Q: What surface of the target does this binder cover?

A: The target is ribonuclease HII from Bacillota, possibly just one domain of it. The patch in question is mainly a helix and a short neighbouring strand with its flanking loops. Every structure and binding verdict here is a prediction drawn from a modelled interface, with nothing measured.

Q: The binder is a nanobody of 115 residues, numbered straight along the chain and not by an antibody scheme.

The target sequence is: MFENYEKDYSKMGFKDIVGIDEVGRGTLFGDVVACAIIMPMDLRIEGIKDSKKLTEKKREKLYEIILEEALAVGVGRVDSDTIDKINIRMATHLAMSKAISNLRDRNGDEVTPDILLIDAEKIESEFTQVSIVKGDDKCYSIACASIVAKVYRDRLCKLWAKEYPGYGLERHKGYATKLHREAIKLYGPSDMHRKSFLKNIGDW

The starting nanobody is: EVQLVESGGGLVQTGDSLRLSCAASGSTISPTRMAWFRQAPGKQRELVARVYRSGVTLYADFAKVRFTISRDTAKQTVYLQMSSLRPEDTAVYYCAVTYGRFEYWGQGTQVTVSS

Co-folded model of the target and the binder:
Amino acid sequence: MFENYEKDYSKMGFKDIVGIDEVGRGTLFGDVVACAIIMPMDLRIEGIKDSKKLTEKKREKLYEIILEEALAVGVGRVDSDTIDKINIRMATHLAMSKAISNLRDRNGDEVTPDILLIDAEKIESEFTQVSIVKGDDKCYSIACASIVAKVYRDRLCKLWAKEYPGYGLERHKGYATKLHREAIKLYGPSDMHRKSFLKNIGDW
Amino acid sequence: EVQLVESGGGLVQTGDSLRLSCAASGSTISPTRMAWFRQAPGKQRELVARVYRSGVTLYADFAKVRFTISRDTAKQTVYLQMSSLRPEDTAVYYCAVTYGRFEYWGQGTQVTVSS
């Protein structure tokens, strides 16, 4: 059950209340992806919950509905090379900052946030922000952002699986499953693998 | 041409239930989404609930607990089951259906809830 973060901040005078979450922080392969989203205040899509608790088919259906109902959406991504250079925590913050800067309403116009509701992170930003522990379980707009980010990145993984066949990316989405680790041992890491995450590959 | 026939409205007492229905005809394709709106005197029309072709539903906060939207695809009909009615639910309830980018509206059905 979601808490009333959006309504509470609206009562305090904030209008453009942005929910933010990321996906792909823990993967061995590819981009970390973040989504920033503004959802209607008084409307709730049924079935929204933590993206990890949804089937892929249900996430895809909800993704389309979320985008149709959203007032504004922005997506940001940071590649594996940058992750290796600046570390995953800073890369995640950068992806979130990019998602915010890419925030566009239904007309394609830029949207300036009044307040950011962020899942468990605090970023460098000029905007007022609130870090919410387990925000994707507690905050409706963060949960919507998590679904958008998850589906967006899963679709990238399907494309990446065609470019880098044999690693199983279409199944494990870049996570360190047994299948993924065995493929890395067999074929070696690709140029999209996060080399900084693979320093202990001999222990696998 | 698309025609929408709403029914089920009327005068009821606080605490009663009503079931609104809206049958769409005049099209060979299934609607992309179907919805109920309401408009109380002197107020703006507001969304009550929507159901997509996929079966996903969306509710306004005031409707989430007491109202249930559903559809019968074979009959091209959308329903609104309203429970525990209150005087503030008094309004004209409108059916809306969407076929791609085209949206069609019913004439509305009056729901009046007395105390």

Gain, loss or no change from replacing the nanobody's tyrosine 52 with glutamine?

A: A predicted loss. The replacement trades an aromatic ring in CDR2 for a flexible amide. Neither the start nor this candidate settles into a reliable position on the target, so contacts cannot explain the difference. The start remains the incumbent, the best design so far.

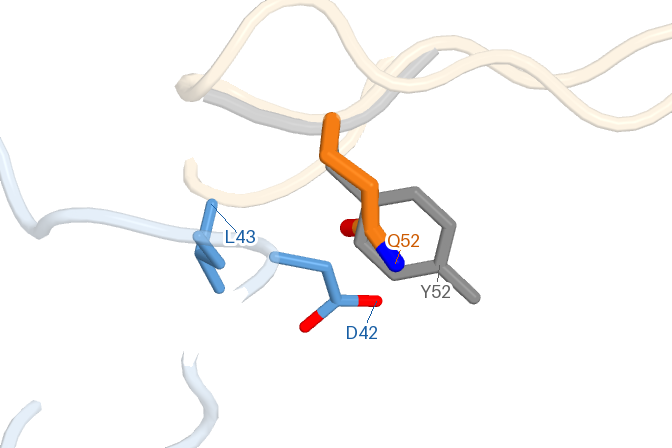
Tyrosine 52 to glutamine near the target's Asp42 and Leu43, with the old binder laid onto the new pose, the old side chain gray, the new one orange and target residues blue. Each close-up shows one of several predicted models, with close polar atoms joined by dashes; a bond that most other predictions lack is treated as absent in the text.

Q: Explain what arginine 33 to asparagine, together with leucine 58 to tyrosine, does to binding.

A: The pair is predicted to impair it. CDR1 loses a positive charge and CDR2 gains a ring, but the placement is still too uncertain to blame either. Both are dropped.

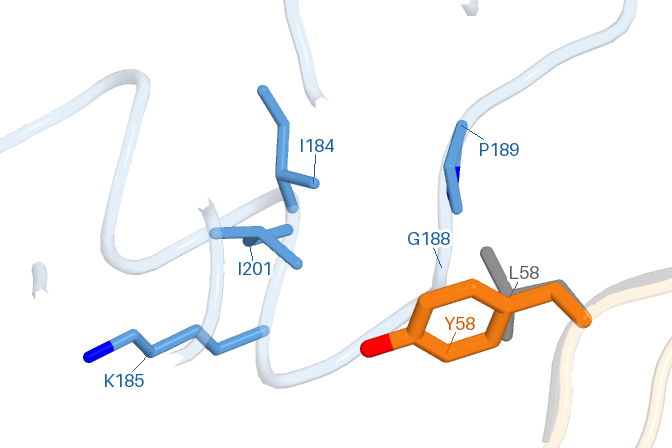
Leucine 58 to tyrosine, with the old binder laid onto the new pose, near the target's Ile184, Lys185, Pro189 and Ile201.

Q: Is the serine 54 to asparagine candidate worth synthesizing if my goal is tighter binding?

A: Yes, likely worth it, since the predicted gain is large. The nanobody now adopts a well-defined position, with Asn54 of CDR2 against the target's helix. It rests on Lys61 and Ile65 and hydrogen bonds with Lys61, using both its own backbone and the lysine's. An amide reaches further than serine's hydroxyl, which probably helps anchor the loop. This becomes the incumbent.

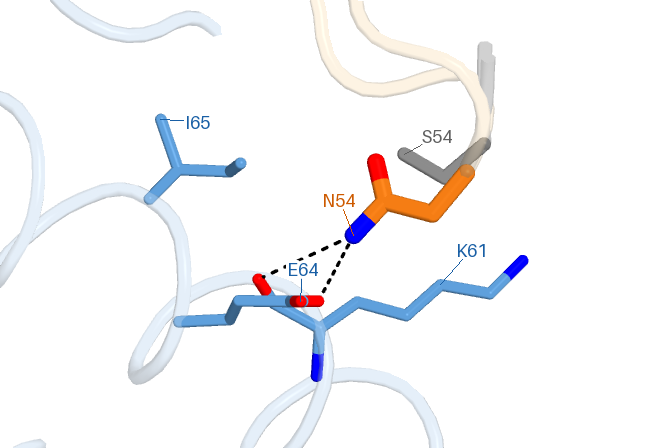
Serine 54 to asparagine beside the target's Lys61, Glu64 and Ile65.

Q: Does arginine 33 to tyrosine impair binding?

A: Yes, predicted binding is severely impaired. The incumbent's Arg33 forms a salt bridge with the target's Glu68, which a neutral tyrosine cannot reproduce, and the candidate has no dependable binding mode. This incumbent appears to rely on that charge pair, and it keeps Arg33.

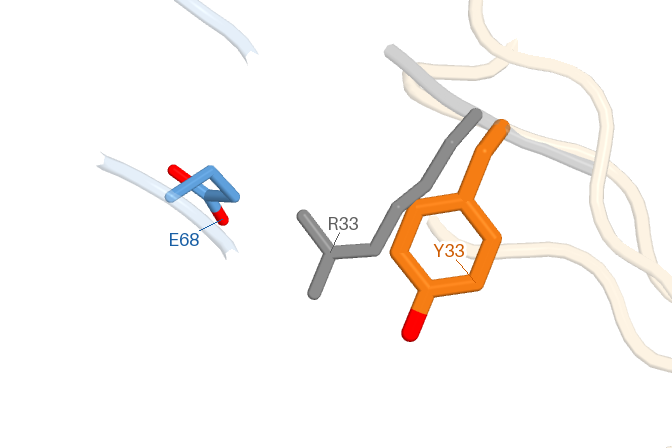
Arginine 33 to tyrosine beside the target's Glu68.

Q: Does the glycine 100 to glutamine candidate bind more tightly than the incumbent?

A: No, modelled binding is far weaker. Gly100 in CDR3 has no lasting contact with the target, yet with glutamine the whole placement becomes uncertain. The contacts do not explain this, though the loop may need a bend that glycine makes easily. Gly100 stays.

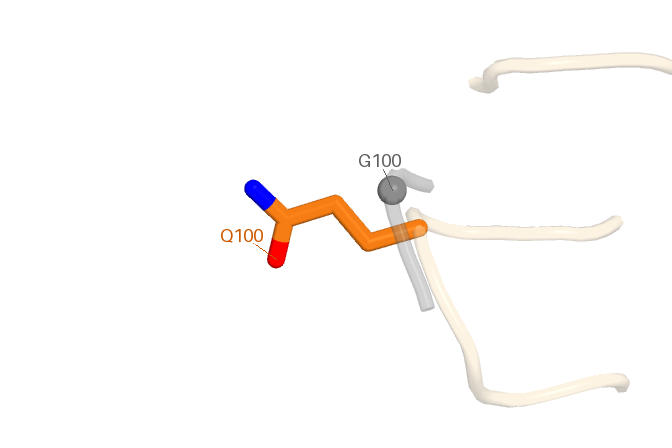
Glycine 100 to glutamine, with no target residue close enough to draw.

Q: Gain, loss or no change from isoleucine 29 to threonine, threonine 32 to histidine and threonine 57 to leucine together?

A: A predicted gain. The two CDR1 positions hold no steady contact before or after. In CDR2, Leu57 keeps the backbone-to-backbone hydrogen bond that threonine made with the target's Glu46, and also leans against that residue. The added contact may help, but the credit cannot be divided. All three enter the incumbent.

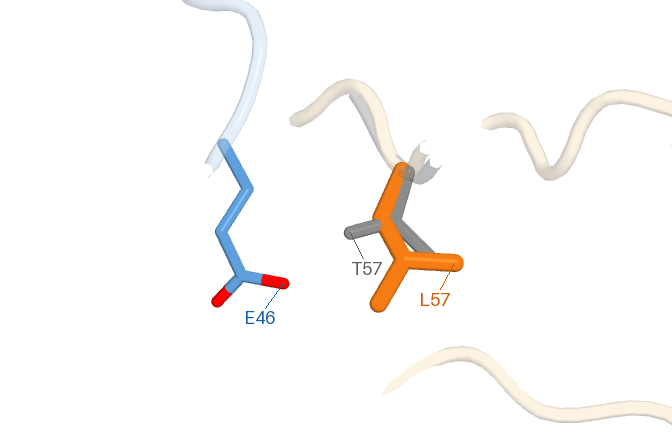
Threonine 57 to leucine beside the target's Glu46.

Q: Explain what asparagine 54 to tryptophan, with leucine 58 to glutamate, does to binding.

A: It greatly impairs predicted binding, and no clear arrangement survives. Asn54 was hydrogen bonded to the backbone of the target's Lys61, a snug spot for a bulky indole. Leu58 lay against the target's Leu43, Arg44, Ile45 and Glu69, where glutamate would put a charge near two hydrophobic side chains and another acid. Either could be responsible, and neither is kept.

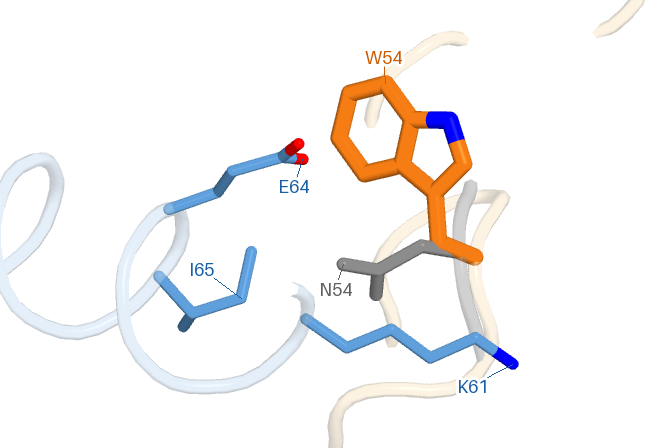
Asparagine 54 to tryptophan, laid onto the earlier pose, with the target's Lys61, Glu64 and Ile65.

Q: Is asparagine 54 to methionine worth synthesizing for tighter binding?

A: No, it is expected to bind far worse. Methionine could in principle cover the target's Ile65, but it lacks an amide to offer the backbone of Lys61, and the nanobody loses its defined position. This suggests that the site needs compact hydrogen bonding more than hydrophobic surface. Asn54 stays.

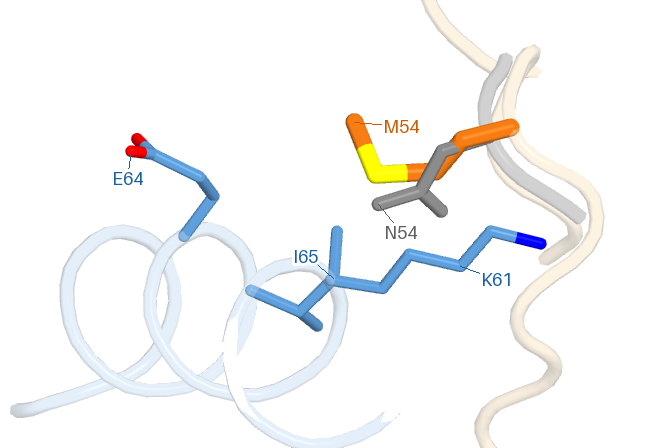
Asparagine 54 to methionine beside the target's Lys61, Glu64 and Ile65.

Q: Does combining arginine 50 to threonine, asparagine 54 to serine and tyrosine 59 to phenylalanine impair binding?

A: Yes, predicted binding is impaired, although the nanobody stays docked. Thr50 gives up arginine's salt bridge with the target's Glu69, and Ser54 only grazes Lys61. The nanobody's Tyr52 also stops nestling against Glu68 and Glu69. Phe59 preserves the main-chain hydrogen bond with the target's Arg44, which needs no hydroxyl. Positions 50 and 54 are therefore the likelier causes, and the incumbent stands.

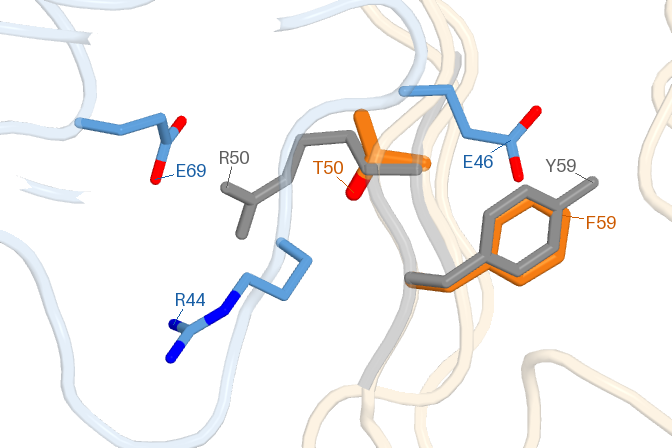
Tyrosine 59 to phenylalanine and arginine 50 to threonine, with the target's Arg44, Glu46 and Glu69.

Q: Does tyrosine 52 to threonine bind more tightly than the incumbent?

A: No, computed binding is much weaker. Tyr52 spreads across Ile65, Glu68 and Glu69 of the target's helix and hydrogen bonds to Glu69. Threonine has a hydroxyl too, but probably lacks the reach and flat surface for both jobs. The candidate finds no reliable fit, so Tyr52 stays.

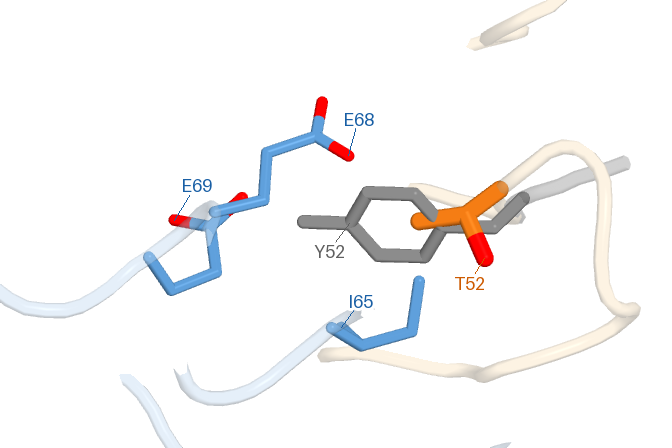
Tyrosine 52 to threonine, laid onto the earlier pose, with the target's Ile65, Glu68 and Glu69.

Q: Gain, loss or no change from leucine 57 to valine?

A: A predicted loss. Valine keeps both the backbone bond and the close contact with the target's Glu46, but the nanobody's Asn54 loses its hydrogen bond to the backbone of Lys61. Branching next to the main chain may shift CDR2 enough to disturb that bond. Leu57 is retained.

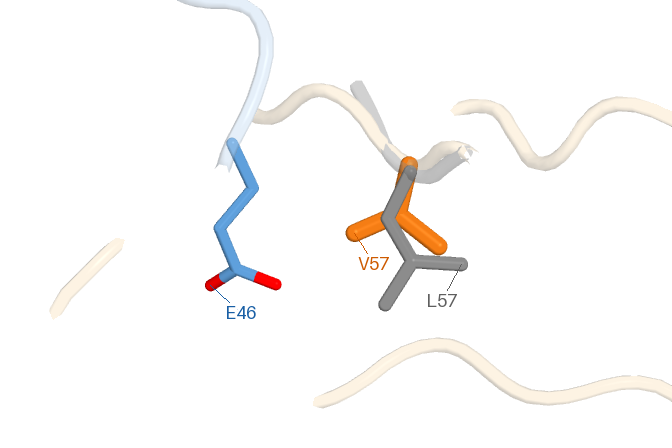
Leucine 57 to valine beside the target's Glu46.

Q: Explain what arginine 33 to tyrosine does to binding in the present incumbent.

A: It enhances predicted binding, though it was very damaging earlier. The salt bridge with the target's Glu68 goes, Tyr33 makes no regular contact, and the nanobody's Tyr52 no longer presses against Glu69, so the contacts do not account for the gain. The two backgrounds differ only by Thr29, His32 and Leu57, which apparently make Arg33 dispensable. Tyr33 joins the incumbent.

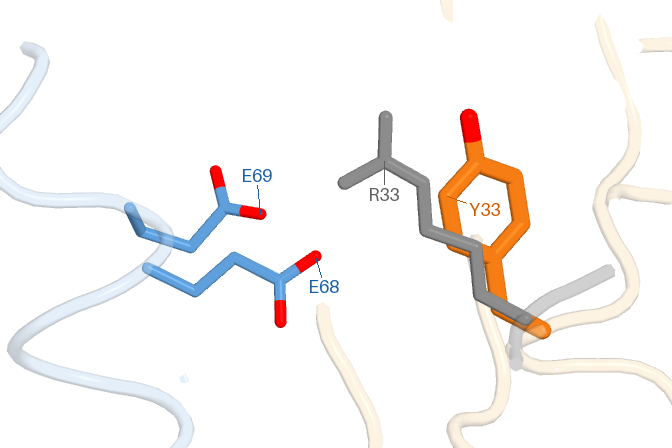
Arginine 33 to tyrosine near the target's Glu68 and Glu69.

Q: Is arginine 53 to asparagine worth synthesizing for tighter binding?

A: Probably not, as predicted binding looks about the same. Although this position lies between Tyr52 and Asn54 in CDR2, neither side chain consistently meets the target, which may be why the charge matters little. Arg53 stays.

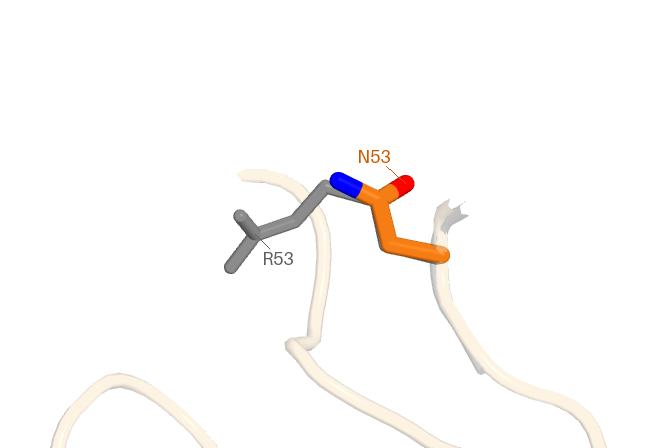
Arginine 53 to asparagine, with no target residue close enough to draw.

Q: Does tyrosine 52 to lysine, with leucine 57 to valine, impair binding?

A: Yes, heavily, according to the prediction, which no longer places the nanobody with any certainty. Lysine might seem suited to the target's Glu68 and Glu69, but it removes the ring lying on Ile65 and Glu68 and the hydroxyl available to Glu69. Valine, at the contact with Glu46, was already unfavorable alone, so the blame may be shared. Both are discarded.

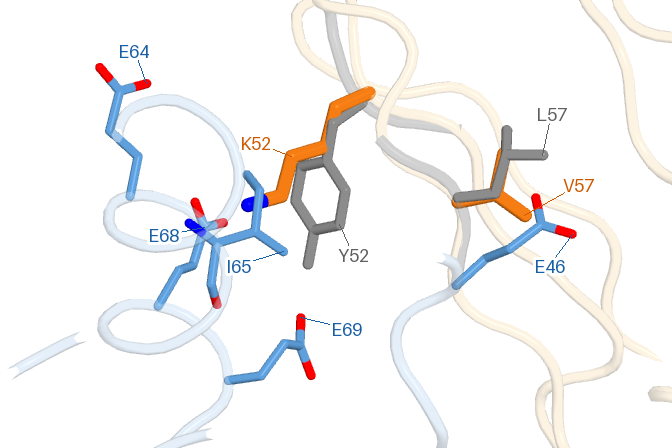
Tyrosine 52 to lysine and leucine 57 to valine, laid onto the earlier pose, with the target's Glu46, Ile65, Glu68 and Glu69.

Q: Does tyrosine 52 to arginine, with leucine 58 to methionine, bind more tightly than the incumbent?

A: No, expected binding is far weaker, with no settled orientation. Arginine's charge may be a poor substitute for tyrosine's fit along the helix. Methionine is hydrophobic, but longer and floppier than the leucine seated among the target's Leu43, Arg44, Ile45 and Glu69. Their effects cannot be separated, and the incumbent is unchanged.

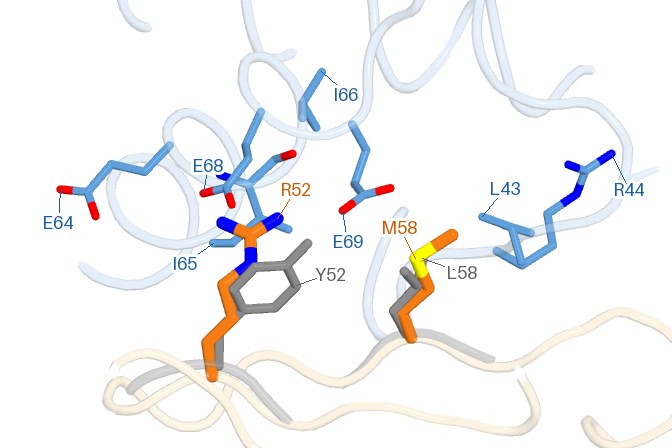
Tyrosine 52 to arginine and leucine 58 to methionine, laid onto the earlier pose, with the target's Leu43, Arg44, Ile65, Glu68 and Glu69.

Q: Gain, loss or no change from threonine 98 to lysine with arginine 101 to glycine?

A: A predicted gain. Neither CDR3 position stays in touch with the target, before or after, so contacts offer no explanation. Moving a positive charge and adding a glycine might alter the loop's shape. Both are carried forward.

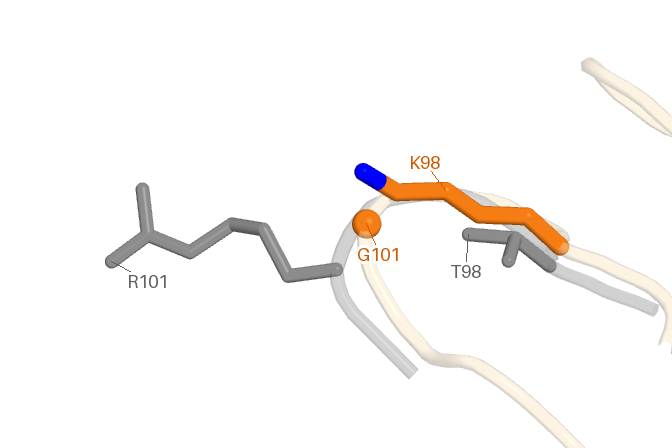
Threonine 98 to lysine and arginine 101 to glycine, with no target residue close enough to draw.

Q: Explain what tyrosine 52 to phenylalanine, asparagine 54 to phenylalanine and leucine 58 to threonine do to binding.

A: Together they sharply impair modelled binding and leave the docking unresolved. Phe52 keeps the ring but lacks a hydroxyl for the target's Glu69, Phe54 has no amide for Lys61, and Thr58 offers less hydrophobic surface to Leu43 and Ile45. Any of these could contribute, and none is adopted.

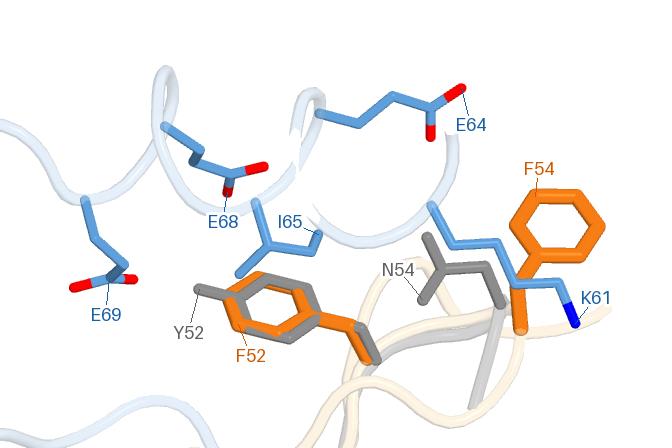
Asparagine 54 and tyrosine 52 to phenylalanine, laid onto the earlier pose, with the target's Lys61, Ile65, Glu68 and Glu69.

Q: Which design is best overall?

A: The incumbent carrying Thr29, His32, Tyr33, Asn54, Leu57, Lys98 and Gly101. It is predicted to bind far better than the start, with a confidently modelled interface.

Its sequence is: EVQLVESGGGLVQTGDSLRLSCAASGSTTSPHYMAWFRQAPGKQRELVARVYRNGVLLYADFAKVRFTISRDTAKQTVYLQMSSLRPEDTAVYYCAVKYGGFEYWGQGTQVTVSS

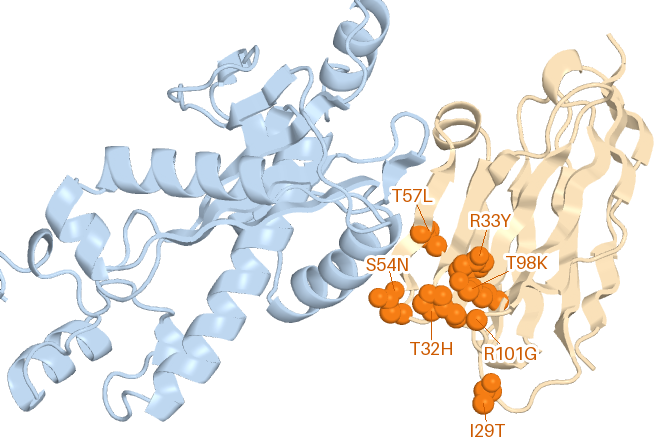
The whole final complex, with the target pale blue, the binder pale orange and side chains that differ from the start as orange spheres.

Q: What does this target want from a binder?

A: The predictions favor an interface carried mainly by CDR2. Against the target's helix, they favor a compact amide at binder position 54 for Lys61 and a tyrosine at 52 to cover Ile65 and Glu68 and bond with Glu69. Arg50 supplies a positive charge for Glu69, and Val56 a small hydrophobic group for Lys61, Leu62 and Ile65. His32, initially without a steady contact, ends up hydrogen bonded to Glu68.

Along the target's strand, the binder's Leu57 and Tyr59 pair by backbone with Glu46 and Arg44, while Leu58 covers Leu43 and Ile45. From the framework, Leu47 meets the target's Leu43, and Asp61 forms a salt bridge with Lys7 and a backbone bond with Asp42, though neither was varied.

The predictions argue against large hydrophobic residues at 54, giving up tyrosine at 52, valine at 57 and glutamine at 100. Every candidate that changed Leu58 also fared worse, though always alongside other replacements. Position 33 depends on its background, and CDR3 can shift predicted binding without steady contacts, so replacements there are best judged afresh in each incumbent.